Client: The target is a helix-turn-helix domain-containing protein from Gordonia.

Target sequence: MNDTIDVTEARSAADAAPAPVLPADHSVLLDERQAAYLAGLSPFTMRNIRKEGRGPRYVKLARRIRYRRLDVELWIEQHVAA

Starting minibinder: SERARKLKELYEALMEYAEAFKTKGPDSKEAKEKLKKLKEKYEEALEVFPAIKEYFEYLFDAIDDEDDDSVEDALAALRRVILKAYKRAQ

The predicted pose of the binder on its target:
């Protein structure tokens, strides 16, 4: 019985999580997992960028972080290298 | 074993916090009391399961940031990881 197996399984499961389902209606707010997916980032990275003040515009509604799709897309465009 | 006992206590404290979070809300007195107990069991479990540190740090940061989606994600992941570790330690 090896405790390192449990850690590896947890990290592998988190890394292998299926891609989030994006709403077809672009006016529906995205959660952070969905926003990260659009940007090609992990949710962990997106959260860190947001906490540092460097992420897309977001709204906080009743203790939940939500993104307008257009704000994520605009943020991505702002980071296109020359 | 001591490892199994600590993992069981950690799992139980996590479940109690998750239930209080869900039914009473994160700002409730019950959730805050369960969080204090969870932090105590977490520190005890680090001796036998140090790899869990990254997941608990994420959980505690999400709680402090009042980011309930991230709290829920962390709780779900931790429940699976700790339960698996406990079953293997029995």
């Amino acid at each position: 019985m090896n405790d390192t197996i449990d850690v590896t399984e947890a990290r592998s499961a988190a890394d292998a999580a299926p891609a989030p389902v994006l709403p077809a209606d672009h006016s529906v707010l995205l959660d952070e997992r969905q926003a990260a997916y659009l940007a090609g980032l992990s949710p962990f990275t997106m959260r860190n960028i947001r906490k540092e003040g460097r992420g897309p515009r977001y709204v906080k509604l009743a203790r939940r972080i939500r993104y307008r799709r257009l704000d994520v897309e605009l943020w991505i465009e702002q980071h296109v290298a020359a | 074993s001591e490892r199994a006992r600590k993992l069981k206590e950690l799992y139980e404290a996590l479940m109690e916090y998750a239930e209080a979070f869900k039914t009473k809300g994160p700002d409730s007195k019950e959730a805050k009391e369960k969080l204090k107990k969870l932090k105590e069991k977490y520190e005890e479990a680090l001796e036998v399961f140090p790899a869990i540190k990254e997941y608990f740090e994420y959980l505690f940061d999400a709680i402090d940031d009042e980011d309930d989606d991230s709290v829920e994600d962390a709780l779900a992941a931790l429940r699976r990881v700790i339960l698996k570790a406990y079953k293997r330690a029995q």

Consultant: All structures and outcomes here are computed predictions, and none has been measured experimentally.

Client: What happens if the binder's Tyr55 goes to Glu and Asp68 to Ala?

Consultant: The pair is predicted to be deleterious. In helix 3, Tyr55 hydrogen-bonded to the target's backbone at Ala10 and Arg11. In helix 4, Asp68 held the target's Arg63 through a salt bridge and a backbone hydrogen bond. The new design cannot be placed reliably on the target, and either change could be responsible.

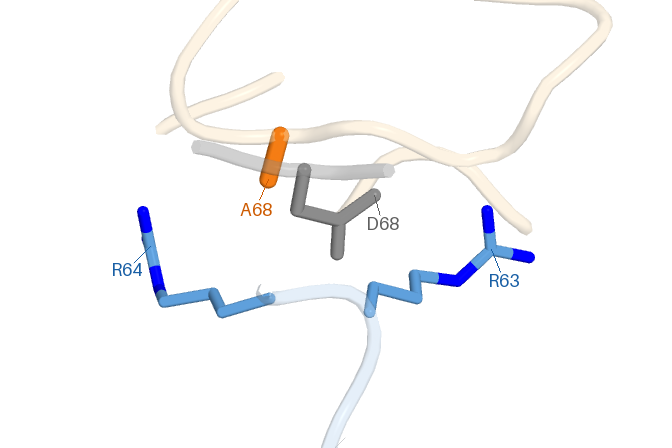
Asp68 to Ala near the target's Arg63 and Arg64, with the old side chain gray, the new one orange and target residues blue. Each close-up shows one of several predicted models, with close polar atoms joined by dashes; a bond that most other predictions lack is treated as absent in the text.

Client: And Arg3 to Lys, in helix 1?

Consultant: Predicted affinity is about the same. Arg3 formed a salt bridge with the target's Asp3, which lysine only grazes, so that bridge seems dispensable. The starting design remains the incumbent.

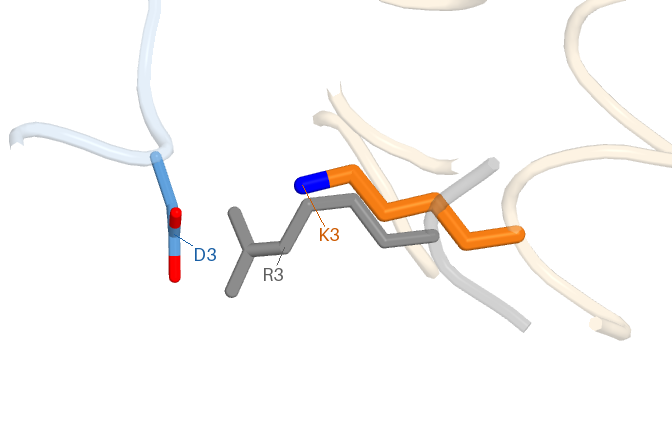
Arg3 to Lys beside the target's Asp3.

Client: What about Asp67 to Glu, in the loop before helix 4?

Consultant: The modelled interaction gets stronger. Asp67 paired with the target's Arg47 and Arg50 but sat near its like-charged Glu32. Glutamate keeps those bridges, avoids Glu32 and rests against the target's Ile65, probably thanks to its extra methylene. This becomes the incumbent.

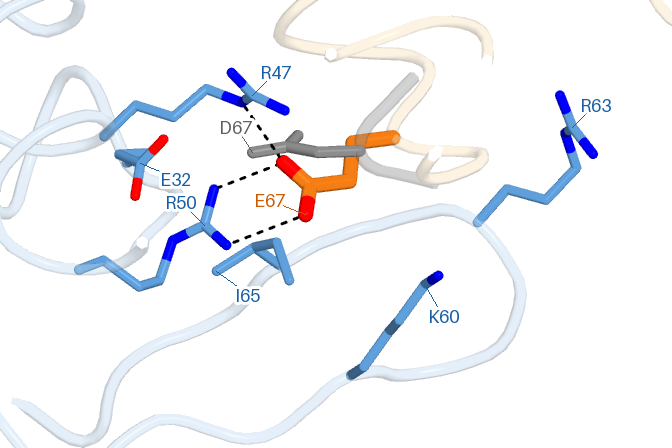
Asp67 to Glu among the target's Glu32, Arg47, Arg50 and Ile65.

Client: Suppose Glu66 and Glu67 both go to Ala.

Consultant: Predicted affinity is much lower, and the binder's position becomes uncertain. Glu66 paired with the target's Arg63, and Glu67 with its Arg47 and Arg50. Alanine offers neither charge nor reach, which suggests this basic surface needs an acidic loop, though the individual contributions are unknown.

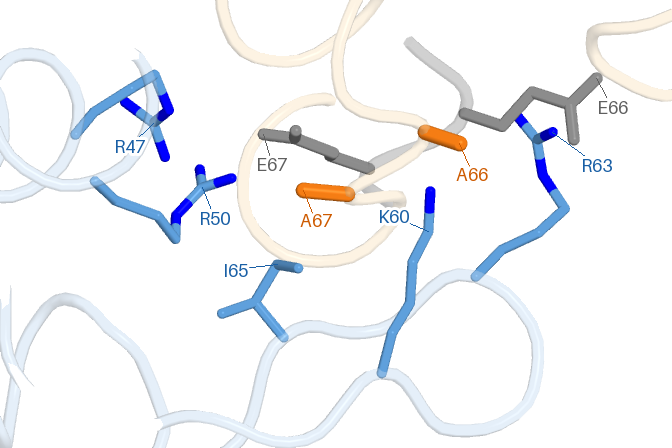
Glu66 and Glu67 to Ala near the target's Arg47, Arg50 and Arg63.

Client: How about Ala76 to Pro with Arg88 to Lys, both in helix 4?

Consultant: Together they are predicted to be neutral. Position 76 has no lasting target contact either way. Arg88 reached the target's Met1 and Glu9, while lysine here holds nothing steadily. New contacts elsewhere, including a hydrogen bond from the binder's Ser70 to the target's Arg47, may compensate. The incumbent stays.

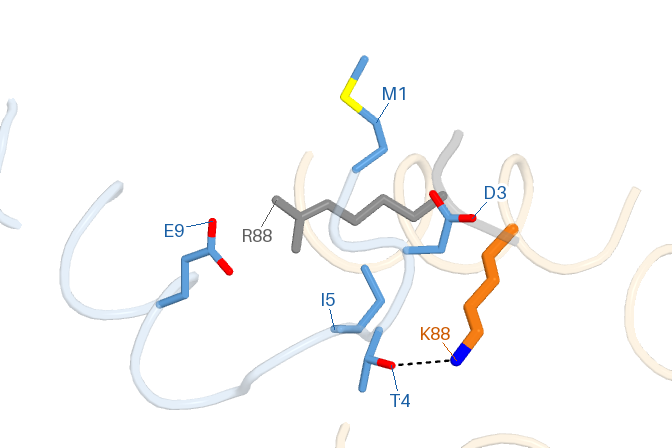
Arg88 to Lys near the target's Met1, Ile5 and Glu9.

Client: What does Asp61 to Trp do in helix 3?

Consultant: The modelled interaction gets much weaker. Asp61 formed salt bridges with the target's Arg47 and Lys51, whereas tryptophan merely leans on Arg47. Bridges to the target's Arg33 and Glu9 also disappear. A bulky, uncharged ring appears ill suited to this positive patch.

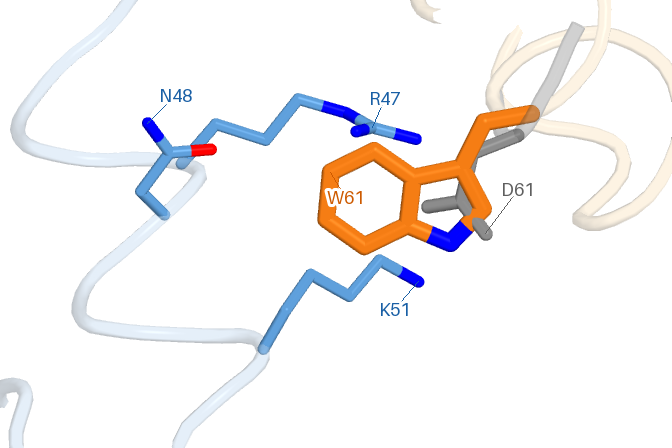
Asp61 to Trp beside the target's Arg47, Asn48 and Lys51.

Client: And Pro26 to Arg with Ser70 to Thr?

Consultant: That combination is predicted to be strongly deleterious. Pro26, in a loop, lay against the target's Arg63; arginine keeps the contact but brings positive charges together. Position 70 only brushes the target's Glu32 and Arg47 with either side chain. Repulsion is a plausible cause, but neither change is isolated.

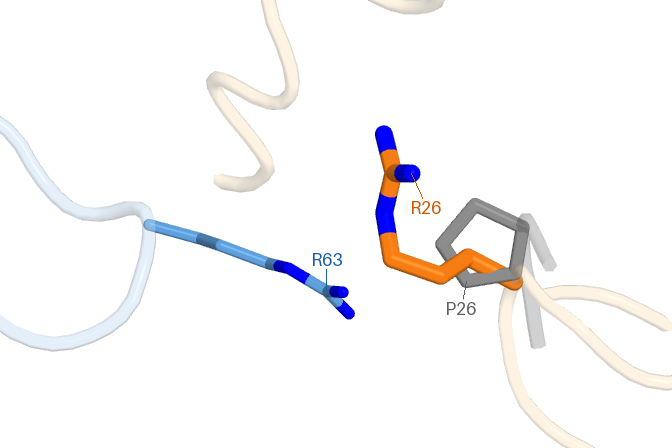
Pro26 to Arg beside the target's Arg63.

Client: What about Asp73 to Asn with Arg88 to Lys?

Consultant: Predicted affinity is higher. In helix 4, Asn73 gives up aspartate's salt bridge to the target's Arg33 but still lies against it. Lys88 keeps the bridge to the target's Glu9 and contacts Ile5 instead of Met1, while the binder's Arg80 gains the target's Ala16. The contacts don't settle which change helps, and both enter the incumbent.

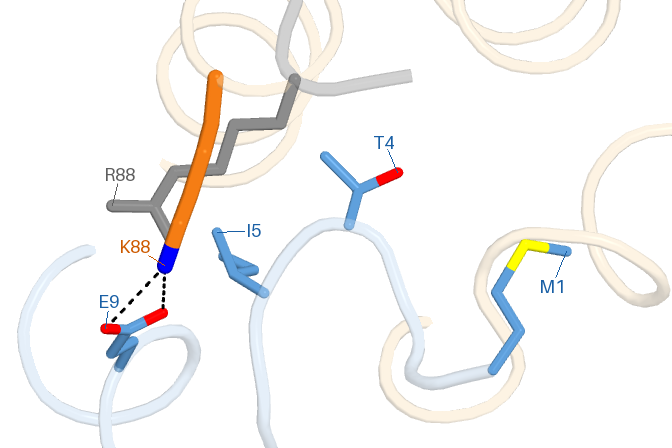
Arg88 to Lys among the target's Met1, Thr4, Ile5 and Glu9.

Client: Suppose Ser70 goes to Ala and Arg80 to His, both in helix 4.

Consultant: Predicted affinity hardly moves. Ala70 loses serine's hydrogen bond to the target's Arg47. Arg80 hydrogen-bonded to the target's backbone at Ala13 and Ala14, whereas the shorter histidine just rests on Ala13. The contacts don't explain why these losses are tolerated. The incumbent is unchanged.

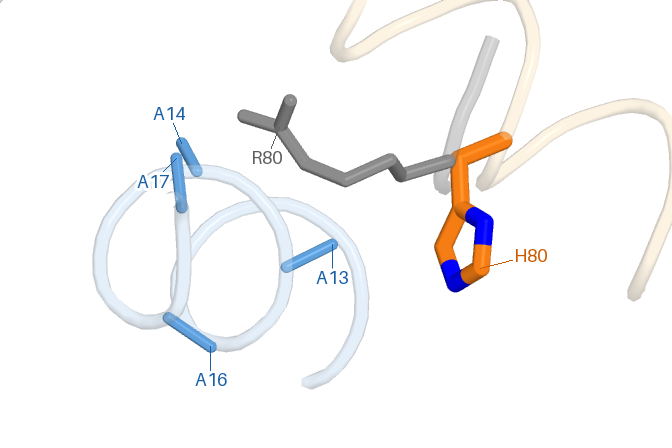
Arg80 to His near the target's Ala13, Ala14, Ala16 and Ala17.

Client: How do Phe49 to Gln and Lys84 to Leu fare?

Consultant: The modelled interaction gets much stronger. In the loop before helix 3, Gln49 keeps phenylalanine's contact with the target's Ile5 and adds Thr4. In helix 4, Lys84 only skimmed the target's Glu9 and Ala13, while leucine settles against Ile5 and Glu9. The binder's Ala51 also gains the target's Ile5 and Asp6. A closer fit around Ile5 may explain the gain, and both changes join the incumbent.

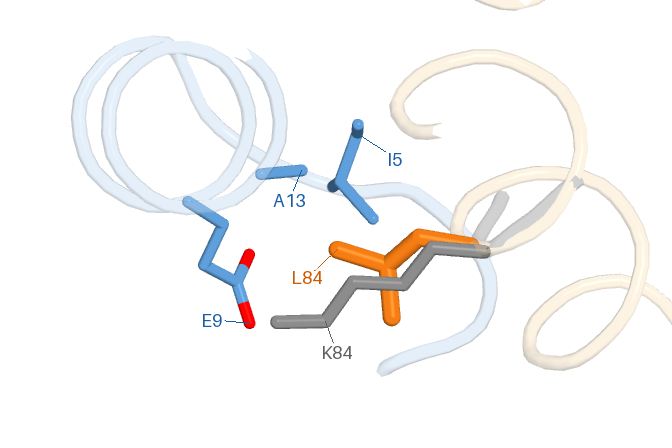
Lys84 to Leu near the target's Ile5, Glu9 and Ala13.

Client: And Arg3 to Met?

Consultant: This is predicted to be neutral. Methionine cannot make arginine's salt bridge with the target's Asp3, but lies against Asp3 and Thr4. As with lysine, losing the bridge seems to cost little. The incumbent keeps arginine.

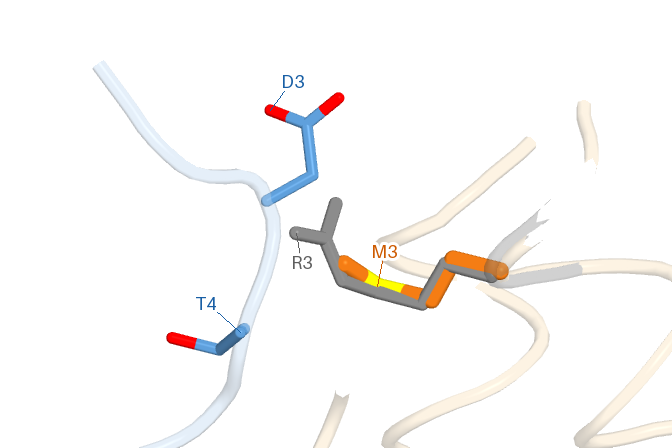
Arg3 to Met beside the target's Asp3 and Thr4.

Client: What happens with Leu84 to Arg?

Consultant: Predicted affinity is lower. Arginine touches the target's Glu9 and Ala13, but forms no salt bridge and loses leucine's contact with Ile5. Nonpolar contact seems more useful here than a positive charge, even beside a glutamate.

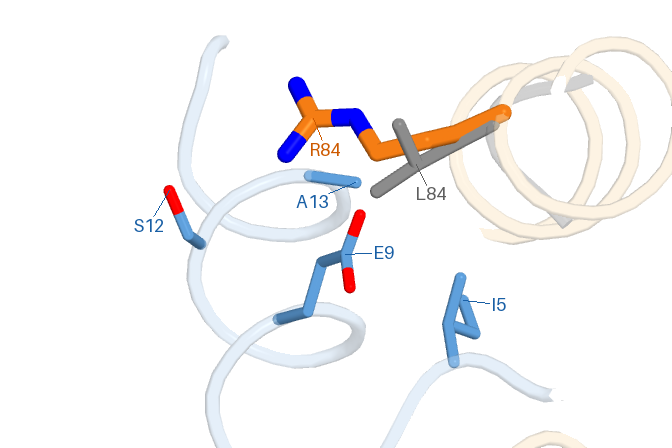
Leu84 to Arg among the target's Ile5, Glu9, Ser12 and Ala13.

Client: And Leu84 to Pro?

Consultant: The change is predicted to be strongly deleterious. Proline keeps no stable contact with the target's Ile5 or Glu9, and the binder's Lys88 loses both as well. Lacking a backbone hydrogen-bond donor, proline may distort this end of helix 4.

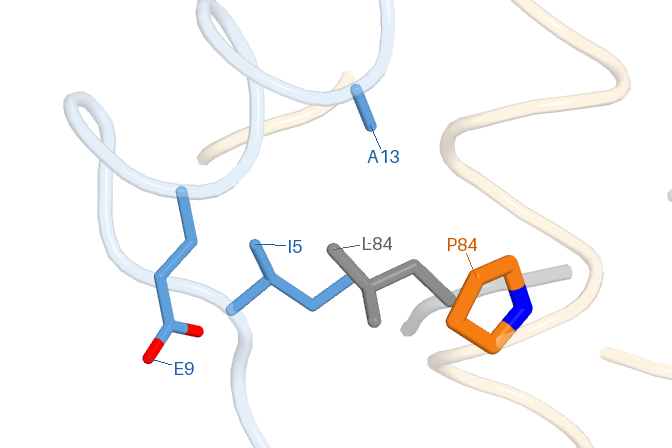
Leu84 to Pro near the target's Ile5, Glu9 and Ala13.

Client: What about Asp68 to His?

Consultant: The modelled interaction gets weaker. Histidine preserves the backbone hydrogen bond and contact with the target's Arg63, but not the salt bridge. The binder's Pro26 also loses Arg63, and its Glu67 loses the target's Ile65. The negative charge probably helps secure this region.

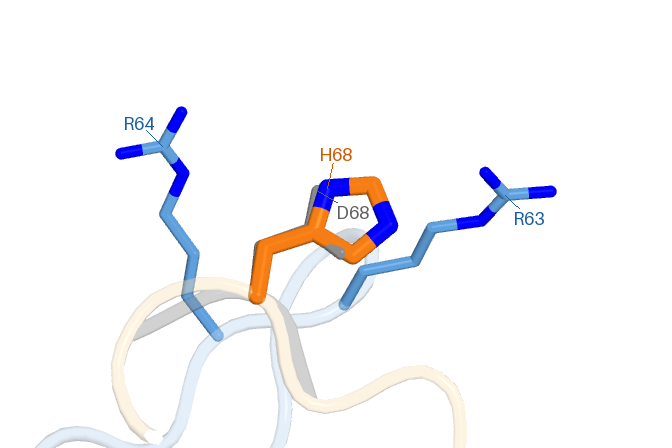
Asp68 to His beside the target's Arg63 and Arg64.

Client: Suppose Ala51 goes to Val and Val81 to His.

Consultant: Predicted affinity is far lower. Ala51, in helix 3, fitted against the target's Ile5, Asp6 and Val7; Val81, in helix 4, against its Ala10, Ala13 and Ala14. Neither replacement keeps a lasting contact. These snug sites may lack room for larger side chains, although either change could dominate.

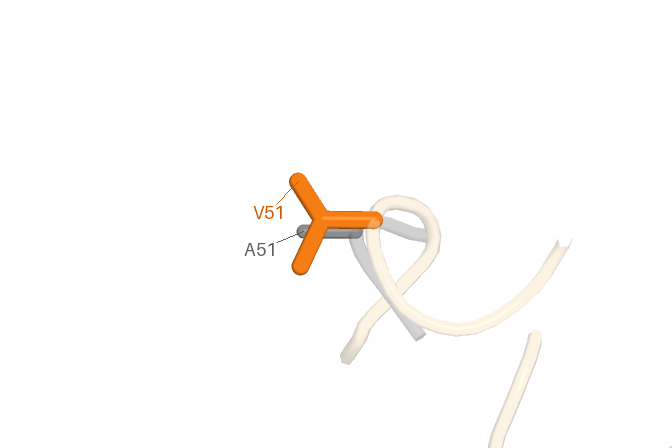
Ala51 to Val, with the previous binder overlaid on the new pose and no target residue near enough to draw.

Client: How about Val81 to Lys with Leu84 to Phe?

Consultant: The modelled interaction weakens greatly. Lys81 loses valine's contacts with the target's Ala10, Ala13 and Ala14, and Phe84 loses leucine's with Ile5 and Glu9. A charge facing alanines, a bulky ring beside Ile5, or both may dislodge this part of the target.

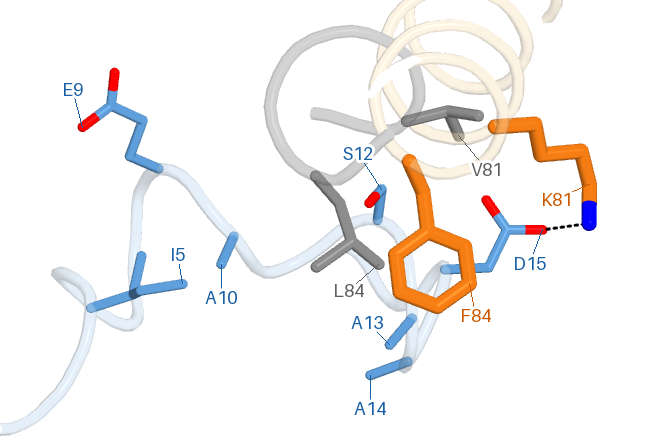
Val81 to Lys and Leu84 to Phe near the target's Ile5, Glu9, Ala10, Ala13 and Ala14.

Client: And Ala51 to Trp with Asp69 to Trp?

Consultant: They are predicted to be strongly deleterious. Trp51 keeps the target's Ile5 but loses Asp6 and Val7. Early in helix 4, Trp69 lies against the target's Asp31, Arg64 and Arg66, without aspartate's salt bridges to those arginines. Crowding and lost charge pairing could each contribute.

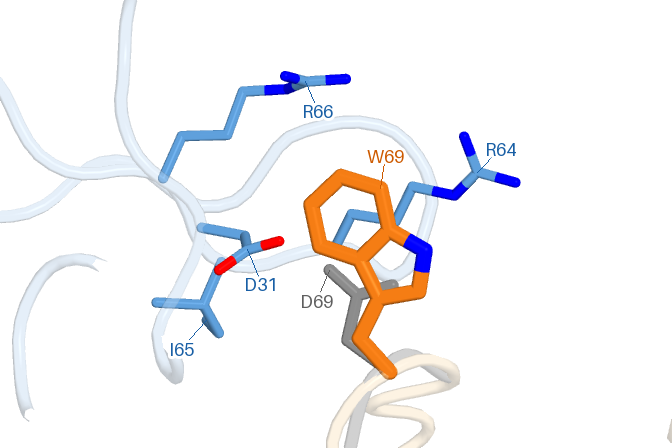
Asp69 to Trp among the target's Asp31, Arg64, Ile65 and Arg66.

Client: Which design is best overall?

Consultant: The incumbent carrying Phe49 to Gln, Asp67 to Glu, Asp73 to Asn, Lys84 to Leu and Arg88 to Lys. Its predicted affinity is far higher than the starting design's, and its interface is modelled with confidence.

Final sequence: SERARKLKELYEALMEYAEAFKTKGPDSKEAKEKLKKLKEKYEEALEVQPAIKEYFEYLFDAIDDEEDDSVENALAALRRVILLAYKKAQ

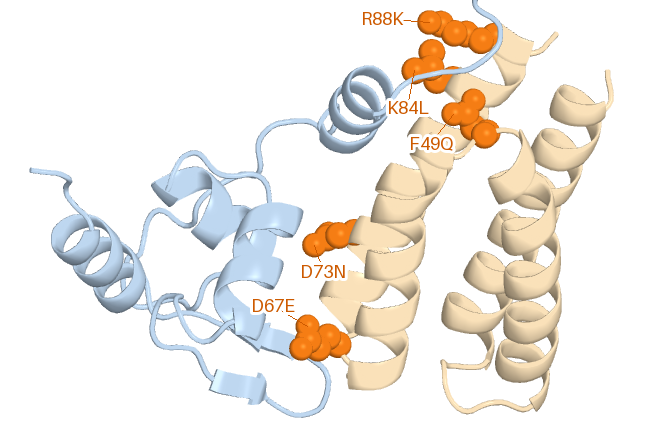
The final complex, with the target pale blue, the binder pale orange and side chains that differ from the start as orange spheres.

Client: What does this target want from a binder?

Consultant: The predictions favor acidic side chains facing its basic surface. The binder's Asp61, Asp65 and Glu67 meet the target's Arg47, with glutamate preferred over aspartate at 67. The binder's Glu66 and Asp68 meet the target's Arg63, and its Asp69 and Glu72 meet the target's Arg64.

Against the target's stretch from Ile5 to Ala14, they favor a close nonpolar fit from the binder's Ala51, Val81 and Leu84, with Tyr55 alongside. Gln49, Asn73 and Lys88 belong to favored combinations, though their separate worth is unknown, and position 3 tolerates lysine or methionine.

The predictions argue against removing the acids at 61 and 68, or placing arginine or proline at 84. Less certainly, since these changes came in pairs, they disfavor losing the acids at 66, 67 and 69, enlarging 51 or 81, and putting a positive charge beside the target's Arg63.